The target was a calcineurin-like phosphoesterase domain-containing protein from Desulfatibacillum.

Target sequence: MLIYAVADIHGNPGHLEAIKKTVQREKPHVLIAAGDLSSHMGKGAQDVMQTLSSLGLPVFVIKGNTDGKSIQELAAKTPGVEDLHLKTAMLEGATFVGAGGTVPIPFRSKLALFEKDVVRRLDNLLTPGCVLVVHPPPYGVTDKVLGKFNAGSKSVASLIKKREPAVCICGHIHENAGTAMAGKTLVVNCAMSRSSAGALIQLAKGQAPECQMLAP

Starting minibinder sequence: MSRYEQMREAALEVIRAVEAESDDNAEEAFERHMDAIGRRLGLDDDEFILFYEIFLDVEDDVVYDRRR

Here is the predicted structure of the unmutated complex.
């Protein structure tokens, strides 16, 4: 199975064009959009959803920080697009589990309280070897800001250490688009930017996941 | 200048402020300067979330331009 993973589209026409070209070239089995599909307050969400719907493959999405409350309602109305928030989805023998939501920043302590409930519900859904989809990276992995500090989620880091999903797809920290291992889990920060068009992830039964980061 | 453009300029101000701090203090400096500068702009809670997202975009652009 070939996954095309993106995050932080932000309603950017250039990012949408890169997505179309990549889908045409690589012919992935599924597209994952790991949050921030729209720009601020959900702007551009409908255009993004229409583009994703037109790609001719299953699309799984989660809400990020810039997505308005309507992004989940839009996904529900959009053929071929499914919201993964606190759900499981199965495709070609792979299990996908996701969580989205707006996370208040700079109030990191308040974030932990809200995130604890989401993490608790995720903990109940995760199965060995699944594909986890979240917006923030796990703390300490693909999450450096200004080269100076880690901005990822400690709760996500604890969850992946405990449950050992095969893959953790995330975004949010654009500077750190890339891959790294967290224990047995392949962490893929697929944030789109001037230096990244997301990631291709190859899953095969009985094999370690493989990932190729894409240039714009 | 639009609200969005004000937040972009404010994000650059946060970057400069964090870079003026020691590396050991950078996370605390980030939180402090984001809060102070955002409050100066009169941002409500939803706007603070957007400001953080704008900061990450601006930060990525700054880092990209420096690496070239």
């Amino acid at each position: 199975m070939l996954i095309y993973a993106v995050a932080d589209i932000h309603g950017n026409p250039g990012h949408l064009e890169a997505i179309k070209k990549t889908v045409q070239r690589e012919k992935p089995h599924v597209l994952i959009a790991a949050g921030d599909l729209s720009s601020h307050m959900g702007k551009g969400a409908q255009d993004v959803m229409q583009t994703l719907s037109s790609l001719g493959l299953p699309v799984f999405v989660i809400k990020g920080n810039t997505d308005g409350k309507s992004i989940q309602e839009l996904a529900a109305k959009t053929p071929g697009v499914e919201d993964l928030h606190l759900k499981t989805a199965m495709l070609e023998g792979a299990t996908f589990v996701g969580a989205g939501g707006t996370v208040p920043i700079p109030f990191r302590s308040k974030l932990a309280l809200f995130e604890k409930d989401v993490v608790r519900r995720l903990d109940n859904l995760l199965t060995p070897g699944c594909v986890l989809v979240v917006h923030p990276p796990p703390y300490g992995v693909t999450d450096k800001v200004l080269g100076k500090f880690n901005a990822g989620s400690k709760s996500v880091a604890s969850l992946i250490k405990k449950r050992e999903p095969a893959v953790c797809i995330c975004g949010h920290i654009h500077e750190n688009a890339g891959t790294a291992m967290a224990g047995k889990t392949l962490v893929v920060n697929c944030a789109m930017s001037r230096s990244s068009a997301g990631a291709l992830i190859q899953l095969a039964k009985g094999q370690a996941p493989e990932c190729q980061m894409l240039a714009p | 200048m639009s609200r969005y453009e004000q937040m972009r300029e404010a994000a650059l101000e946060v970057i400069r402020a964090v870079e003026a701090e020691s590396d050991d203090n950078a996370e605390e400096a980030f939180e402090r300067h984001m809060d102070a500068i955002g409050r100066r702009l009169g941002l409500d809670d939803d706007e603070f979330i957007l400001f953080y997202e704008i900061f990450l975009d601006v930060e990525d652009d700054v880092v990209y331009d420096r690496r070239r």

All structures and effects on binding were computed rather than measured, and are best read as plausible estimates.

## Variant 1

E27Q and F55W together were predicted to weaken binding. In the starting binder, E27 in helix 2 lay against target F149, and F55 in helix 3 against target V145. The variant could not be placed reliably on the target, leaving the cause unclear, and both mutations were dropped.

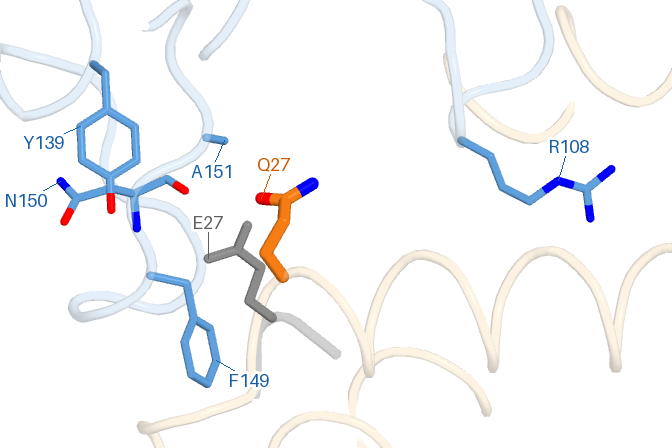
E27Q near target R108, Y139 and F149, with the old side chain in gray, the new one in orange and target residues in blue. These views use one predicted model apiece and draw its polar contacts as dashes; the text follows the consensus of the predictions, so the two can differ.

## Variant 2

With F55I and Y64R, both in helix 3, predicted affinity was far lower than for the starting design, which was retained. Binder F55 had contacted target V145, and Y64 had rested on target R194 and S195. No dependable binding mode emerged, but lost aromatic packing or a new positive charge beside target R194 may have contributed.

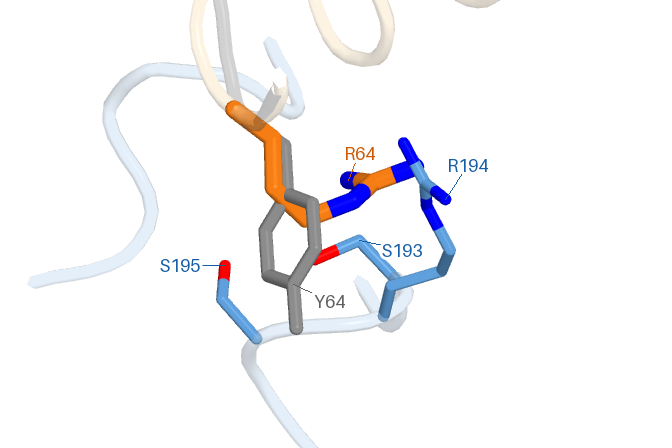
Y64R overlaid on the earlier design's pose, beside target S193, R194 and S195.

## Variant 3

The helix 3 mutations Y52F and D65N left predicted affinity about the same and were not adopted. Binder F52 preserved the tyrosine's contact with target H172 and also reached I105. Neutral N65 gave up a salt bridge to target R194, and binder V63 lost contact with target E175. These gains and losses may have offset each other.

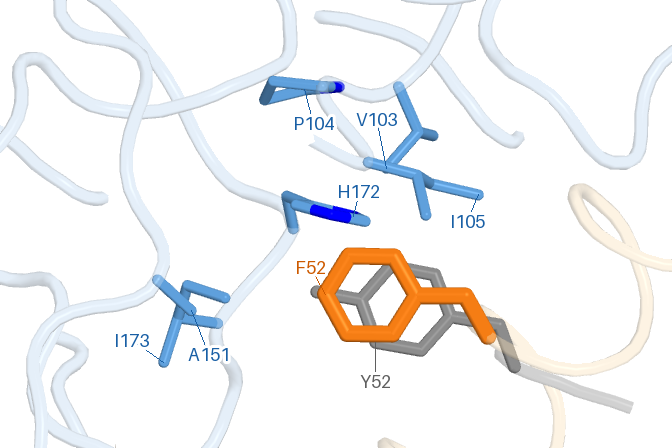
Y52F among target I105, H172 and I173.

## Variant 4

Combining F30L with E53K lowered predicted affinity, so the starting design remained the best so far. Binder F30 had leaned on target F149, while E53 had hydrogen-bonded to target N65 and H172, close to the acidic D8 and D36. Lysine might seem suited to those acids, but the variant's placement was too uncertain to show what either mutation did.

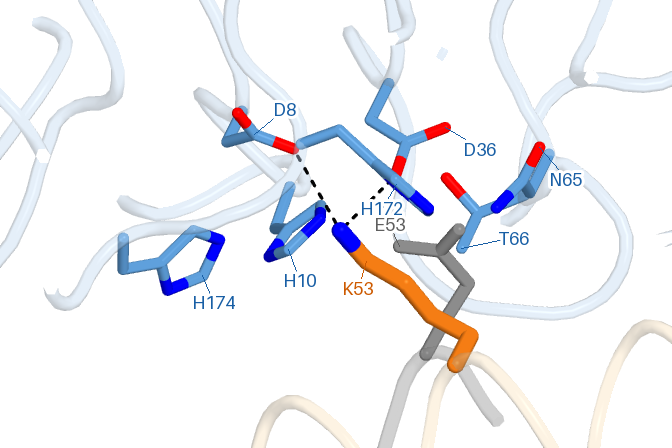
E53K near target D8, D36, N65 and H172.

## Variant 5

E19Q and D60N were predicted to weaken binding greatly and were discarded. Binder E19 in helix 1 had only grazed target L146 and K148, whereas D60 had contacted target H174 and hydrogen-bonded to the backbone of E175. Each mutation replaced an acid with its amide, but without a reliable model of the complex the large effect went unexplained.

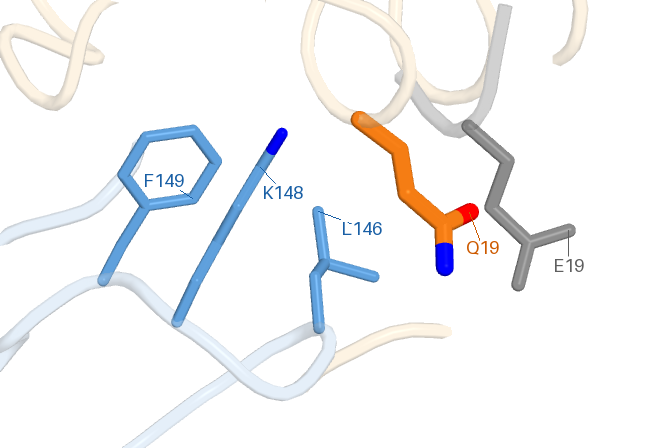
E19Q beside target L146, K148 and F149.

## Variant 6

E31N and E53D were predicted to strengthen binding, making this the best design so far. In helix 2, binder E31 had merely brushed target P106, whereas N31 settled against F107. The shorter binder D53 lost the hydrogen bonds to target N65 and H172 but stayed against T66 and near D8 and D36. Binder D45 and I49 also gained contact with target L111. The added packing may have outweighed the lost bonds, although neither mutation was tested alone.

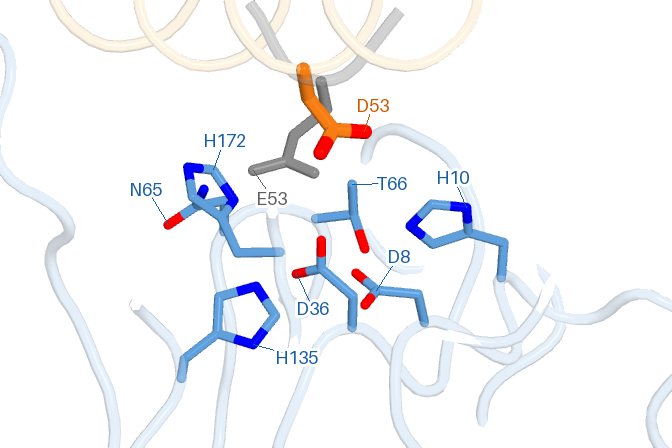
E53D among target D8, D36, N65, T66 and H172.

## Variant 7

Adding E21A and L50Q raised predicted affinity, and both were carried forward. Binder loop residue E21 had made no consistent contact, but A21 formed a backbone hydrogen bond to target K148, as did binder V18 and E19. Binder Q50 only skimmed target H40, where leucine had packed, and D57 lost its hydrogen bond to target H174. Closer engagement of target K148 plausibly explained the net gain.

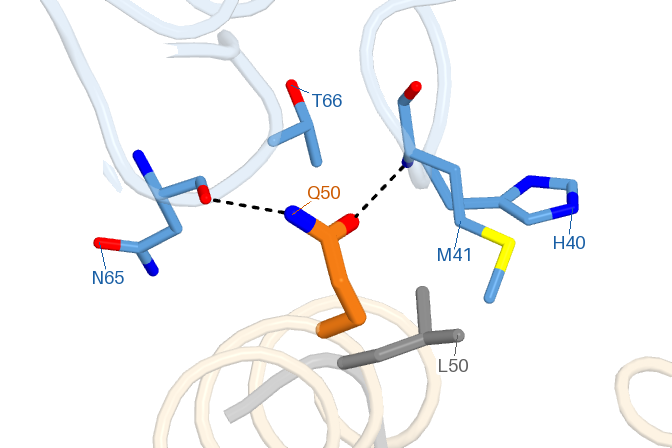
L50Q near target H40, M41, N65 and T66.

## Variant 8

E27L alone gave higher predicted affinity and was incorporated into the best design so far. Both glutamate and leucine lay against target F149, but a nonpolar side chain may have suited the ring better in this design. Binder V18 also exchanged its backbone hydrogen bond to target K148 for a packing contact.

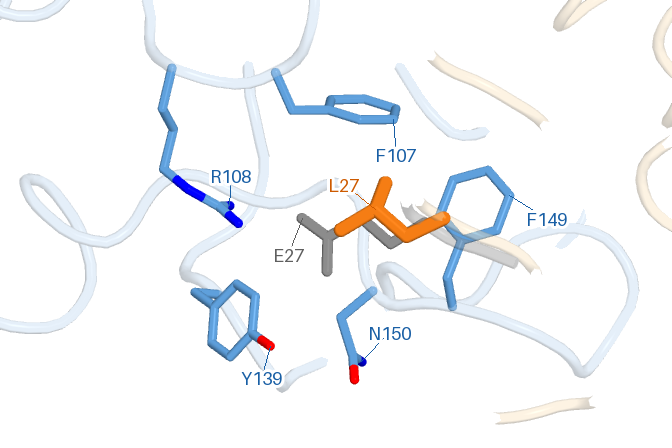
E27L beside target F107, Y139 and F149.

## Variant 9

Two alanine mutations in helix 3, E59A and D60A, were predicted to strengthen binding and were kept. Binder E59 had touched target V145, L146 and the similarly charged E175, while A59 touched only L146. Binder A60 lost the aspartate's hydrogen bond but fitted against target H174 and E175. Elsewhere, binder D46, Q50 and F55 gained contacts with target M41, H40 and L146, respectively, as binder Y4 and D57 lost theirs with M41 and H40. Reduced repulsion near target E175 was a plausible reason for the pair's effect.

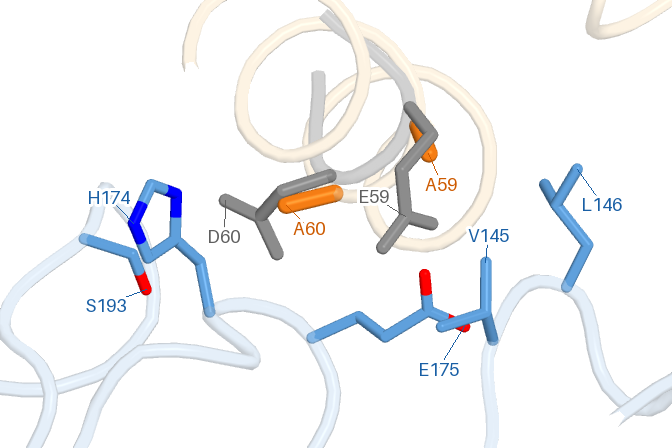
E59A and D60A near target V145, L146, H174 and E175.

## Variant 10

F30H made little difference to predicted affinity relative to variant 9 and was set aside. Phenylalanine had spanned target P106 and F149, but the more polar histidine met only F149. New contacts of binder F55 with target F149 and binder L56 with target V145 may have compensated.

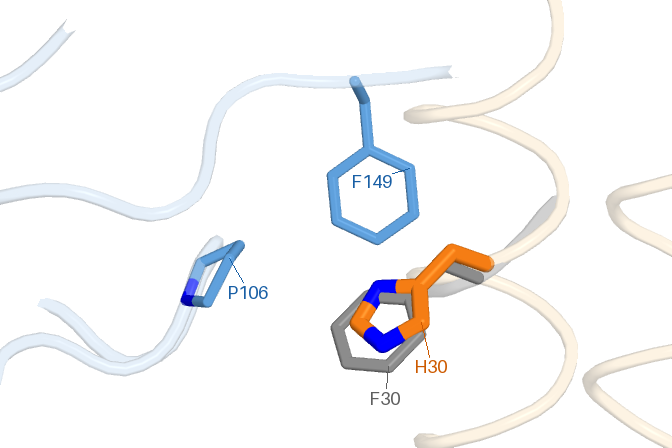
F30H beside target P106 and F149.

## Variant 11

Predicted affinity was essentially unchanged by E19L with Y52D, and neither was retained. Binder L19 made a backbone hydrogen bond to target K148, which glutamate had scarcely reached. Binder D52 traded the tyrosine's contacts with target P106 and H172 for one with F107, while binder N31 lost its own contact with that residue.

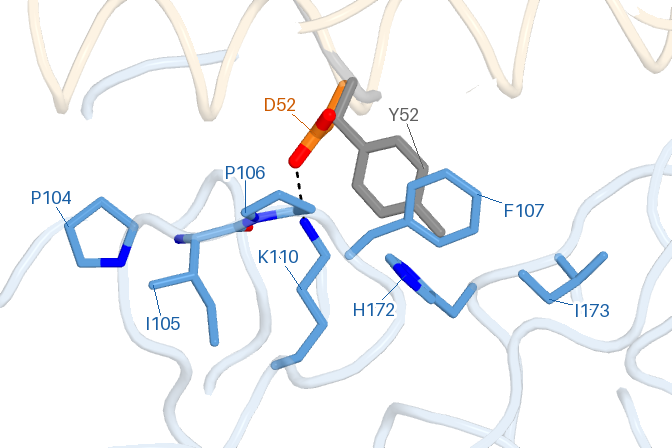
Y52D near target P106, F107 and H172.

## Variant 12

D57S had no appreciable effect on predicted binding, so variant 9 stayed the best design so far. Both side chains made only marginal contact with target H174, suggesting that this helix 3 position contributed little. Binder D46 lost contact with target M41 at no evident cost.

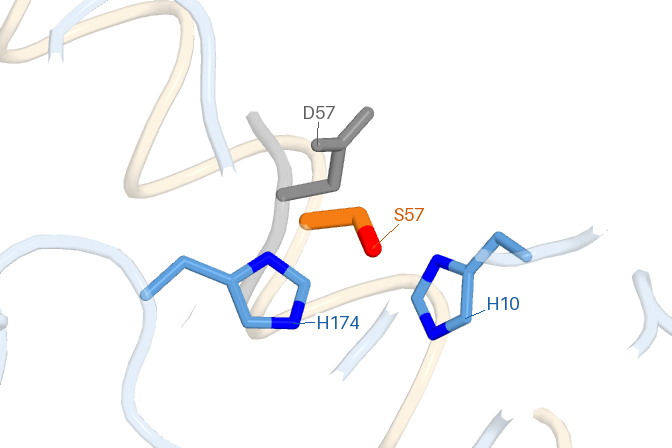
D57S beside target H10 and H174.

## Variant 13

Pairing F30H with Y52D gave about the same predicted affinity, and the pair was not kept. Binder H30 still met target F149, but D52 only grazed target N65 and H172. Neither retained the original packing against target P106, and binder F55 lost contact with target L146. The contacts did not explain why these losses were tolerated.

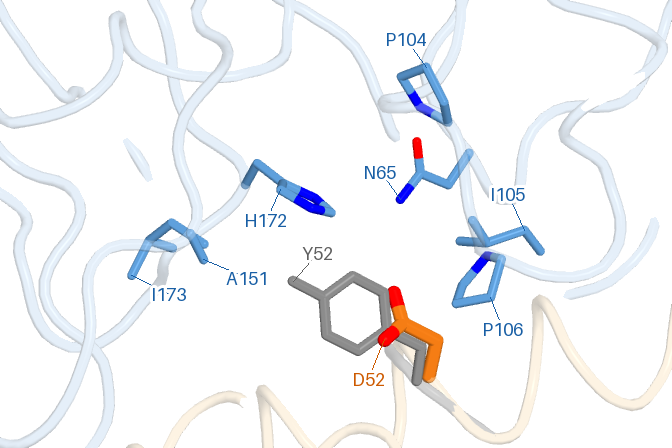
Y52D among target N65, P106, H172 and I173.

## Variant 14

I54V, in helix 3, was predicted neither to strengthen nor to weaken binding noticeably and was not adopted. Isoleucine had lightly touched target H40, and the smaller valine made no persistent contact, consistent with a peripheral position. Binder V63 also stopped packing against target L146.

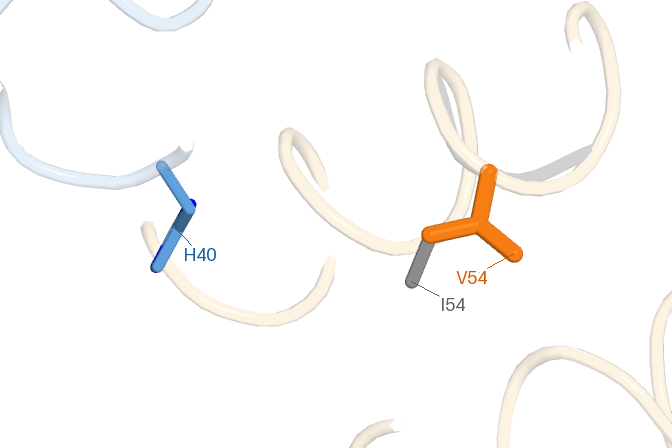
I54V beside target H40.

## Variant 15

The reversion L27E, together with D57S, left predicted affinity similar to that of variant 9 and was not carried forward. Leucine had contacted target F107 and F149, whereas glutamate kept only F149, and binder D46 again lost target M41. Given the earlier gain from E27L, the advantage of leucine may have depended on the surrounding sequence.

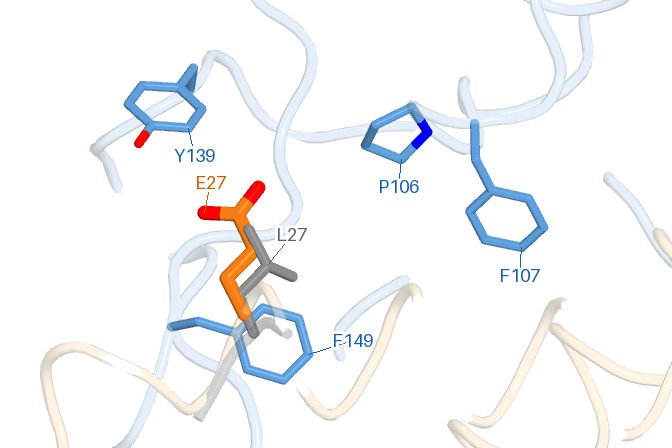
L27E near target P106, F107, Y139 and F149.

## Final design and target preferences

Variant 9 was the best overall. It carried E21A, E27L, E31N, L50Q, E53D, E59A and D60A, with a confidently modelled interface and far higher predicted affinity than the starting design.

Final sequence: MSRYEQMREAALEVIRAVEAASDDNALEAFNRHMDAIGRRLGLDDDEFIQFYDIFLDVAADVVYDRRR

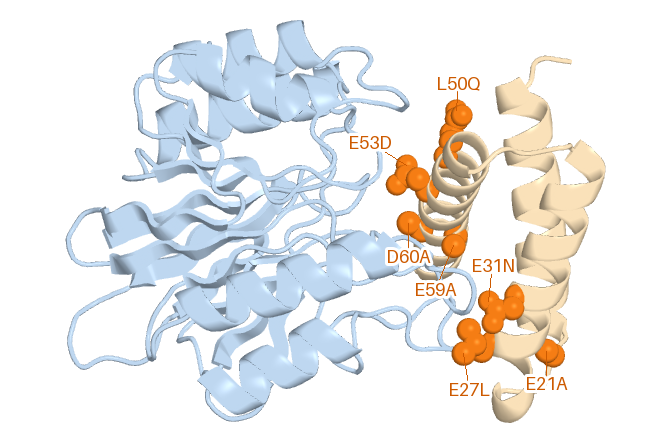
The final complex, with the target in pale blue, the binder in pale orange and side chains that differ from the start as orange spheres.

The predictions favored largely nonpolar packing against two target loops. Binder I15, V18, F55, A59 and V63 surrounded target L146, while binder L27, F30 and the neutral N31 covered target P106, F107 and F149. Target K148 was held by the backbone of binder A21 and a salt bridge from D23.

Helix 3 carried the rest of the interface. Hydrophobic binder F48 and I49 met target I105, L56 met target H172 and I173, and the acidic D61 and D65 joined aromatic Y64 around target R194. As parts of paired changes, the predictions favored small, uncharged residues at binder positions 59 and 60, beside target E175, and aspartate at 53 despite nearby target acids. Binder positions 30, 52, 54, 57 and 65 each tolerated at least one substitution.

The combinations to avoid, according to the predictions, were E27Q with F55W, F30L with E53K, and especially F55I with Y64R and E19Q with D60N. No single mutation could be blamed, but keeping binder F55 and Y64 appeared prudent, and removing negative charge was not favored everywhere.